Substitutions in an antibody Fv designed against a grass helical-domain protein

This site asks a binder to pair with several charged side chains while covering the nonpolar surface between them. Lysines, arginines and aspartates lie among isoleucines and a tryptophan, spread over helices and adjoining loops. The target is a bifunctional inhibitor/plant lipid transfer protein/seed storage helical domain-containing protein from Pooideae, and the binder is an antibody Fv. All structures and binding effects are predictions, not measurements, and may be mistaken.

Target sequence: MGSTTGASLLRALLFASLFAGFAAHLAAGEKDCYDERDSVIRMCKWTIKKGSPYVIPDMPCRLEVRKVDMPCICRVLTAADERIISPEKLVRCSREAGVALPVGSKCGTYTIVAPAPPSAHA

Starting design: VH: QVELVQSGAEVKKPGESLKISCKGSGYFSPYDSIGWVRQAPGKGLEWMGEIDLESSITEYSPSFQGQVTISADKSISTAYLQWSSLKASDTAMYYCARSRGILDYFDYWGQGTLVTVSS VL: DIALTQPASVSGSPGQSITISCTGTSSDVGAGNYVSWYQQHPGKAPKLMIYEDNKRPSGVSNRFSGSKSGNTASLTISGLQAEDEADYYCSSTGDNGRHIVFGGGTKLTVL

Computed backbone of the complex, before any changes:
């Protein structure tokens, strides 16, 4: 009884220890991207702002988008951000900078759709 | 409350250089910019350009590109407008204004700096 | 680049309503570009009266209203008062999206 119970407890403790370590690893993998969000808004202002047409992103904007966690930025957009920038424009900007975001996911309040096909015939 | 205080009036001769300042106080969001607006005597308002104080990224009106330099010193919350060689046609009132957020409307204005360029 | 066309002058009597127009093109104002409006008294800095087409900053009287239809934005001042006598400028984003343009200005006279 004791040796079988001891072996079962040891396996349970090892399994719980591995599971606890895995859970801690997942929690430590969360990102804080608030500074990256602010930097993309600043660097890409003319491309993503409301109240004007979309403007093709310039090289500083493209470089910034390529080095930040765009999915994280999309998750942390606030209502205050969306009063001044368009999440639809942000998604388009990201795509044109070479950082595609998954169709069907959210960027702020915007649900990402497939890009319009190239206009061969406007 | 935001406040913009500009440097004093200037009387200059053609060919002289000039750098005027706009010091901001109060809260600026990280996306706010300082714009420069010219008003020649008896004329309307003209946007010259703007600068993001945090990054020093600038944009110029096509009419003023290469004619002036807009710069900033973020450590003292100050934007600058600079000429390397003034012309008589540079005689005007110059305003700085805060661009509210990134939507490019100007909610706070400096008192203006009168620049007079005469021989 | 874009031109925002305003009438050179308008006039009205105390208590009346007046409207100042600001006309752009289908590529700017007509495409949904935000329009802002500024009041300037002689010798003073401009003051923001309307932003984002129809919003008033805190401290601006509800006698001032903004609207936009087609290629034209409008500033309406109801219950006209003597102190409304000033120059009024509209402003919007240029056609390439990287600069701001002001209209030529409208002098409002209150008779």
């Amino acid at each position: 009884m004791g040796s079988t119970t001891g072996a079962s407890l040891l396996r349970a403790l090892l399994f719980a220890s591995l599971f606890a370590g895995f859970a801690a690893h997942l929690a430590a993998g969360e990102k804080d991207c608030y500074d990256e969000r602010d930097s993309v808004i600043r660097m890409c202002k003319w491309t993503i702002k409301k109240g004007s047409p979309y403007v093709i992103p310039d090289m500083p904007c493209r470089l910034e988008v390529r080095k930040v966690d765009m999915p994280c930025i999309c998750r942390v957009l606030t209502a205050a951000d969306e009063r001044i920038i368009s999440p639809e424009k942000l998604v388009r900007c990201s795509r044109e900078a070479g950082v595609a975001l998954p169709v069907g996911s959210k960027c702020g309040t915007y649900t990402i759709v497939a890009p319009a096909p190239p206009s061969a015939h406007a | 409350q935001v406040e913009l205080v500009q440097s004093g009036a200037e009387v200059k001769k053609p060919g002289e250089s000039l750098k005027i300042s706009c010091k901001g106080s109060g809260y600026f969001s990280p996306y706010d910019s300082i714009g420069w607006v010219r008003q020649a005597p008896g004329k309307g308002l003209e946007w010259m350009g703007e600068i993001d104080l945090e990054s020093s990224i600038t944009e110029y009106s096509p009419s003023f590109q290469g004619q002036v330099t807009i710069s900033a010193d973020k450590s003292i919350s100050t934007a600058y407008l600079q000429w390397s060689s003034l012309k008589a046609s540079d005689t005007a009132m110059y305003y700085c204004a805060r661009s509210r957020g990134i939507l490019d409307y100007f909610d706070y204005w400096g008192q203006g700096t009168l620049v007079t360029v005469s021989s | 680049d874009i031109a925002l066309t305003q009438p050179a002058s308008v006039s009205g009597s105390p208590g009346q309503s007046i409207t100042i127009s600001c006309t752009g093109t289908s590529s700017d104002v007509g495409a949904g570009n935000y329009v802002s409006w500024y009041q300037q008294h002689p010798g003073k800095a401009p003051k923001l009266m309307i932003y984002e087409d129809n919003k008033r900053p805190s401290g601006v009287s509800n006698r001032f209203s903004g609207s936009k239809s087609g290629n034209t934005a409008s500033l309406t001042i109801s219950g006209l008062q003597a102190e409304d006598e000033a120059d009024y400028y509209c402003s919007s984003t240029g056609d390439n999206g990287r600069h701001i343009v002001f209209g030529g200005g409208t002098k409002l006279t209150v008779l």

Numbering is sequential along each chain. Binder residues carry the label VH or VL, and unlabelled residues belong to the target.

The first mutant, VH D107S, replaces a CDR-H3 aspartate that makes no persistent contact with the target. It is computed to be strongly favorable and is carried forward. The serine does not engage the target either, but VL I100 now rests against W46, while VH D104 ceases to. The benefit is presumably indirect, perhaps through a shift in CDR-H3.

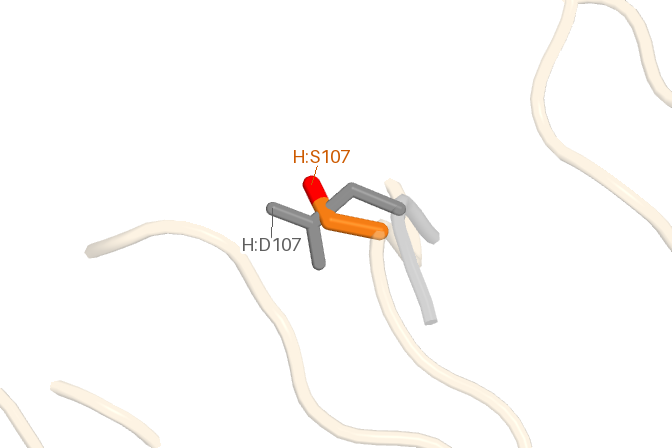
VH D107S, with the old side chain in gray and the new one in orange; target residues, blue in close-ups, are too distant to appear here. The close-ups each come from a single predicted structure, whose polar contacts are dashed; the text counts only contacts that most of the models share.

VH Y31D alters a CDR-H1 tyrosine that hydrogen-bonds to D38 and lies against the helical residues D38, I41 and I84. Relative to the best design so far, the change is computed to be strongly unfavorable. The mutant has no reliably modelled binding position. Aspartate probably fails to cover the two isoleucines and brings a like charge close to D38.

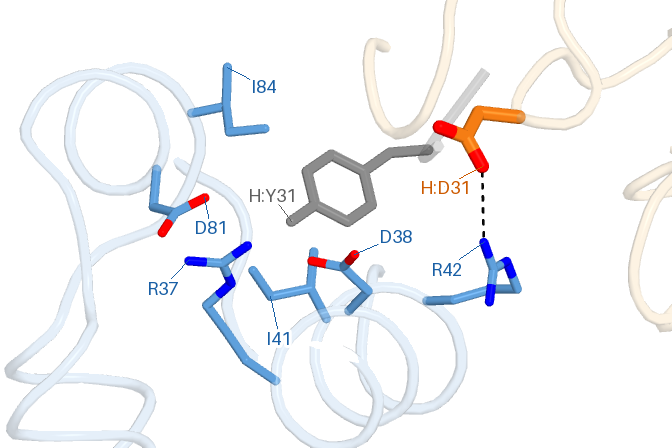
VH Y31D beside target residues including D38, I41, R42 and I84.

VL I100V shortens the CDR-L3 side chain that contacts W46 by one carbon. The substitution is computed to be highly unfavorable. Valine makes no lasting target contact, VL T93 loses its hydrogen bond to K49 and its contact with S52, and VH I102 leaves I41, although VL N96 reaches V55. Isoleucine's reach to W46 may help seat the surrounding loops.

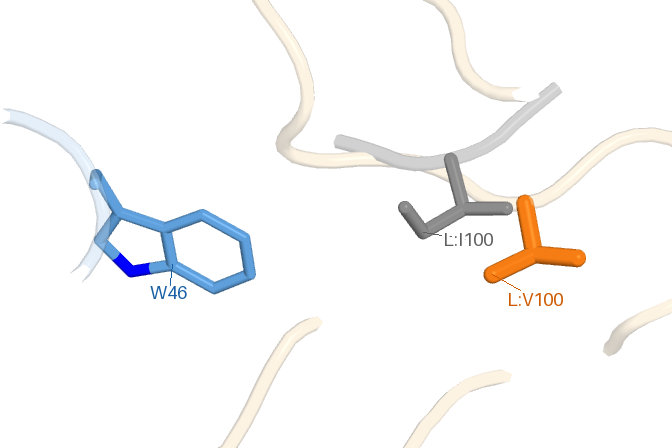
VL I100V next to the target's W46.

VH P30Y/I102K changes a CDR-H1 proline whose backbone hydrogen-bonds to R42, and a CDR-H3 isoleucine nestled among I41, K45, K49, I84 and I85. Together they are computed to be strongly unfavorable, and the Fv cannot be placed with confidence. A lysine amid isoleucines and other lysines is a plausible cause, but replacing the proline could also disturb CDR-H1.

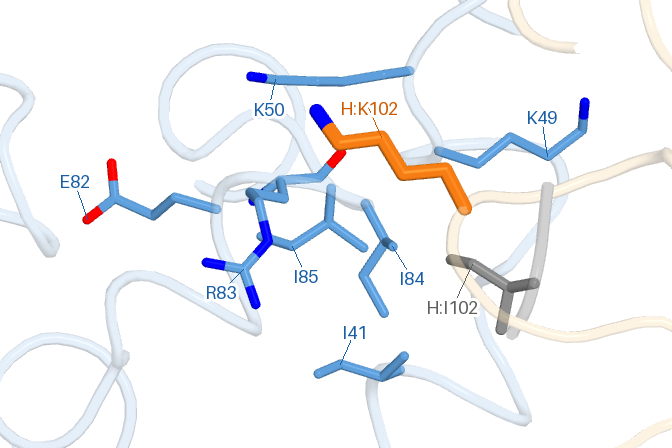
VH I102K, overlaid on the earlier design's pose, near I41, K49, I84 and I85.

VH Y31F/S33W removes the hydroxyl that bonds to D38 and enlarges a CDR-H1 serine that only grazes K45. This pair is computed to be favorable and joins VH D107S in the best design so far. VH F31 gives up the hydrogen bond but still covers D38, I41 and I84 and adds R42, while VH W33 lies against K45. VH I57 also reaches R42, whereas VL R98 loses a hydrogen bond to the I56 backbone and some packing with D58. Burying the hydrocarbon stems of R42 and K45 may outweigh those losses, though neither substitution can be credited alone.

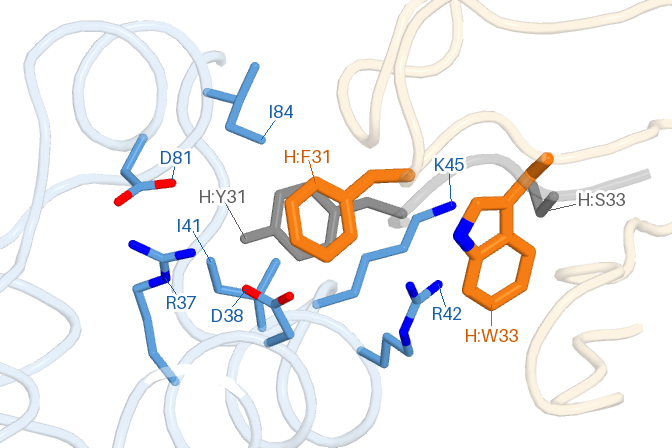
VH Y31F/S33W with D38, I41, R42, K45 and I84 of the target.

The next mutant combines VH E54Y, at a CDR-H2 position touching R42, with VL N33Y, at a CDR-L1 position touching S52. The combination is computed to be strongly unfavorable. Both tyrosines keep the earlier contacts, and VL Y33 adds P53. Other packing is gained, including VH W33 against W46, but the salt bridge from VH D104 to K45 and the hydrogen bond from VL T93 to K49 disappear. The added packing seems not to repay these polar losses.

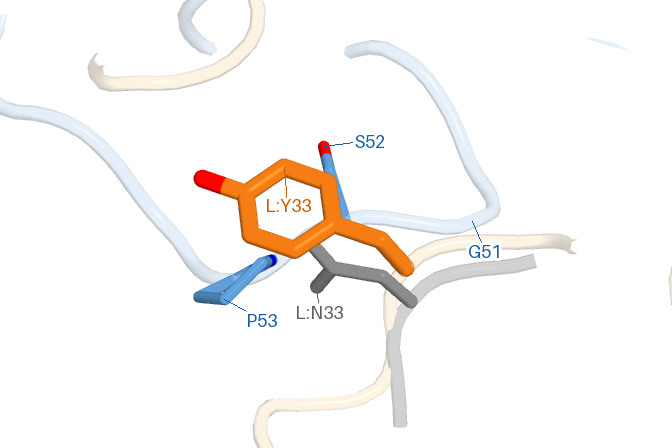
VL N33Y in the double mutant, alongside G51, S52 and P53.

VL N33Y is then made alone, replacing the asparagine that touches S52. It too is computed to be highly unfavorable. The ring again meets S52 and P53, and the VL G97 backbone bonds to K49, but VH F31 loses R42 and VH I57 loses both R42 and M43. Bulk against this target loop may shift VH on the helix. This substitution could account for the preceding result, leaving the effect of VH E54Y unresolved.

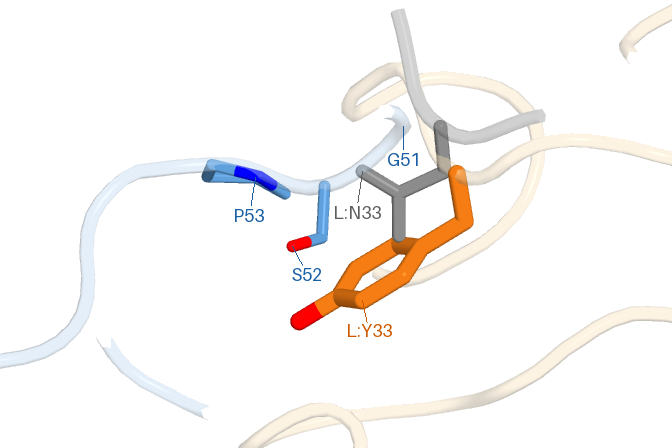
VL N33Y alone, with G51, S52 and P53.

VL S27V/Y34L changes two CDR-L1 residues: a serine without stable target contacts, and a tyrosine that lies over K50 and G51 and shares a main-chain hydrogen bond with G51. The result is computed to be strongly unfavorable. The valine stays out of contact, and the leucine retains both interactions with G51 but loses K50. Aromatic cover of that lysine probably matters, although a cost from VL S27V is not excluded.

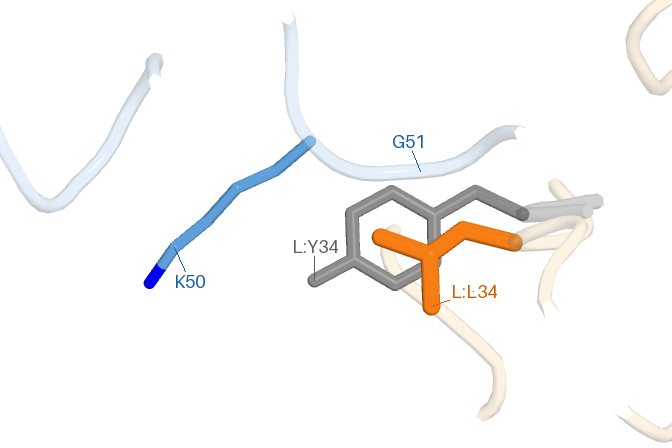
VL Y34L beside the target's K50 and G51.

VH W33D exchanges the tryptophan lying against K45 for an acid. This exchange is computed to be strongly unfavorable. The aspartate forms a salt bridge with K45, but VH D104 loses its own, and the contacts of VH I102 with I41 and VL I100 with W46 also go. Because VH E50 and VH D104 already serve K45, a third carboxylate likely competes with them while sacrificing the ring's packing.

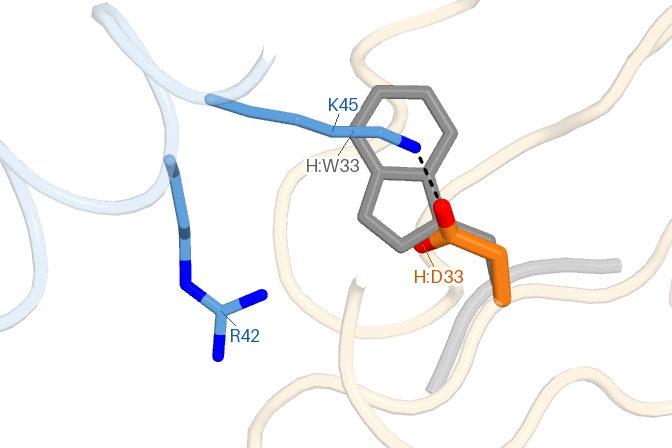
VH W33D near R42 and K45.

VH E59M/L103Y replaces a CDR-H2 glutamate that touches W46 and a CDR-H3 leucine that contacts K50 and I84. The mutant is computed to be highly unfavorable and yields no dependable model of the complex. Tyrosine may be too large for the leucine's place, but there are no contacts to show which change is responsible.

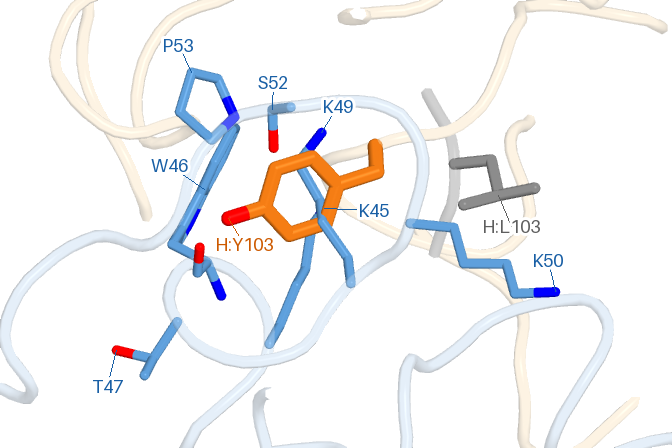
VH L103Y, superimposed on the earlier design's pose, with K45, W46, K49 and K50 among the residues drawn.

In VH W33D/L103V, the tryptophan on K45 and the leucine on K50 and I84 both become smaller. The two are computed to be strongly unfavorable. VH D33 again pairs with K45 as VH D104 loses that bridge, and VH V103 has no consistent target contact. Since VH W33D is costly by itself, the valine's share is uncertain.

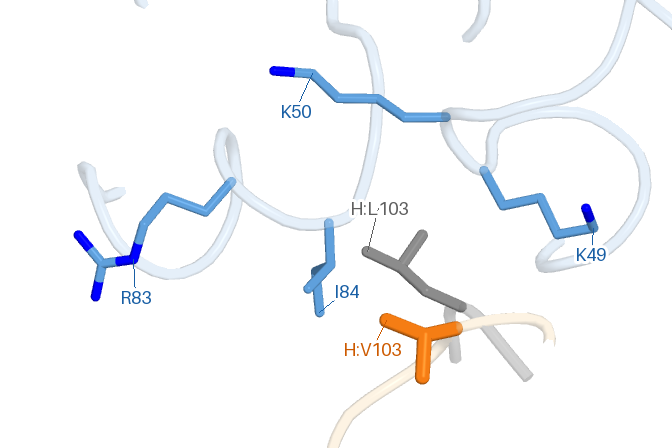
VH L103V with K49, K50, R83 and I84.

VH F31H/W33Y swaps both the ring that covers D38, I41, R42 and I84 and the ring on K45. This is computed to be unfavorable, though less so than aspartate at either position. Histidine keeps those partners except R42, and tyrosine still meets K45. The backbone bond from VH P30 to R42 and the contact of VL I100 with W46 are lost. Smaller, more polar rings appear to preserve only part of the fit.

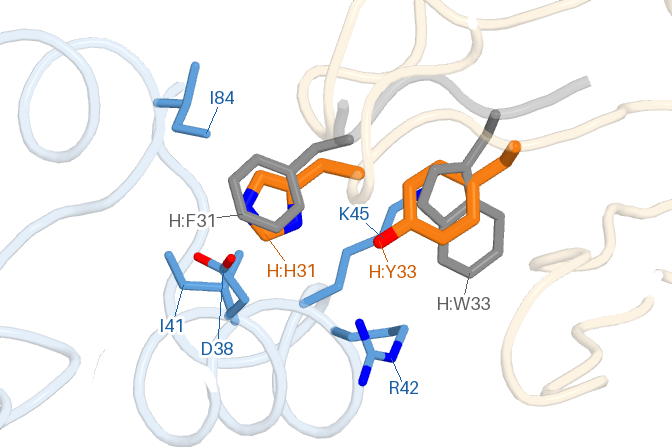
VH F31H/W33Y among D38, I41, R42, K45 and I84.

VH F31Y restores tyrosine at the position covering D38, I41, R42 and I84, and is paired with VL R98T, which removes a CDR-L3 arginine that lies along W46 and V55 and forms a salt bridge with D58. The pairing is computed to be strongly unfavorable. Tyrosine regains its bond to D38 but loses R42. Threonine merely brushes W46 and V55, and VL I100 loses W46. Removing the arginine is the likelier cause, since earlier designs accommodate VH Y31.

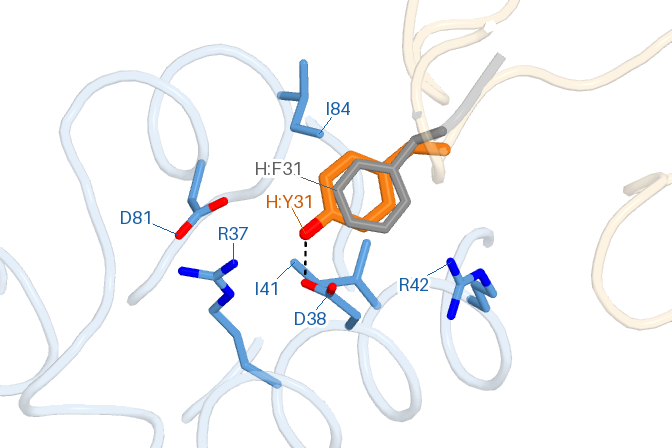
VH F31Y close to D38, I41, R42 and I84.

VL Y34N/R98F replaces the tyrosine over K50 and G51 and the arginine that spans W46, V55 and D58. These substitutions are computed to be highly unfavorable, with no trustworthy binding geometry. Asparagine would offer K50 little cover and phenylalanine cannot form a salt bridge with D58, so either may contribute.

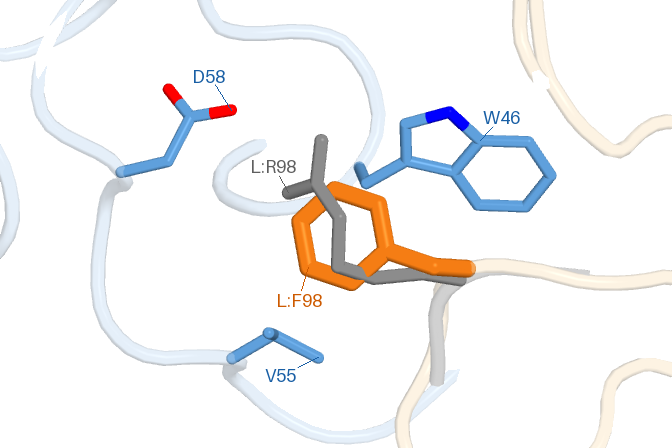
VL R98F, placed on the earlier design's pose, with W46, V55 and D58.

The best design overall carries VH Y31F/S33W/D107S and an unchanged VL. It is computed to be strongly favorable relative to the start, and its interface is modelled with confidence.

Final design: VH: QVELVQSGAEVKKPGESLKISCKGSGYFSPFDWIGWVRQAPGKGLEWMGEIDLESSITEYSPSFQGQVTISADKSISTAYLQWSSLKASDTAMYYCARSRGILDYFSYWGQGTLVTVSS VL: DIALTQPASVSGSPGQSITISCTGTSSDVGAGNYVSWYQQHPGKAPKLMIYEDNKRPSGVSNRFSGSKSGNTASLTISGLQAEDEADYYCSSTGDNGRHIVFGGGTKLTVL

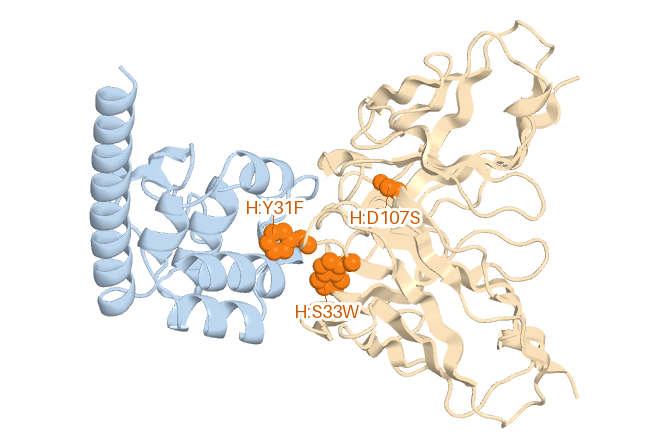
The whole final complex, with the target in pale blue, the binder in pale orange and the side chains that differ from the start as orange spheres.

Against this target, the predictions favor nonpolar cover combined with a few well-placed charges. On the helices, they favor large aromatics at VH 31 and VH 33, with the aliphatic VH I102 and VH L103 retained around I84. Acids at VH 50 and VH 104 pair with K45, and one at VH 52 pairs with R42, although these positions are not varied. W46 is best served by isoleucine at VL 100 and, on less direct evidence, arginine at VL 98, which also reaches D58. Along the K50 to P53 loop, the preferred design keeps a compact asparagine at VL 33 and tyrosine at VL 34. Outside the contact surface, serine is preferred to aspartate at VH 107. The predictions disfavor aspartate in place of the CDR-H1 rings, bulk at VL 33, a shorter side chain at VL 100, and new contacts gained at the expense of established ones.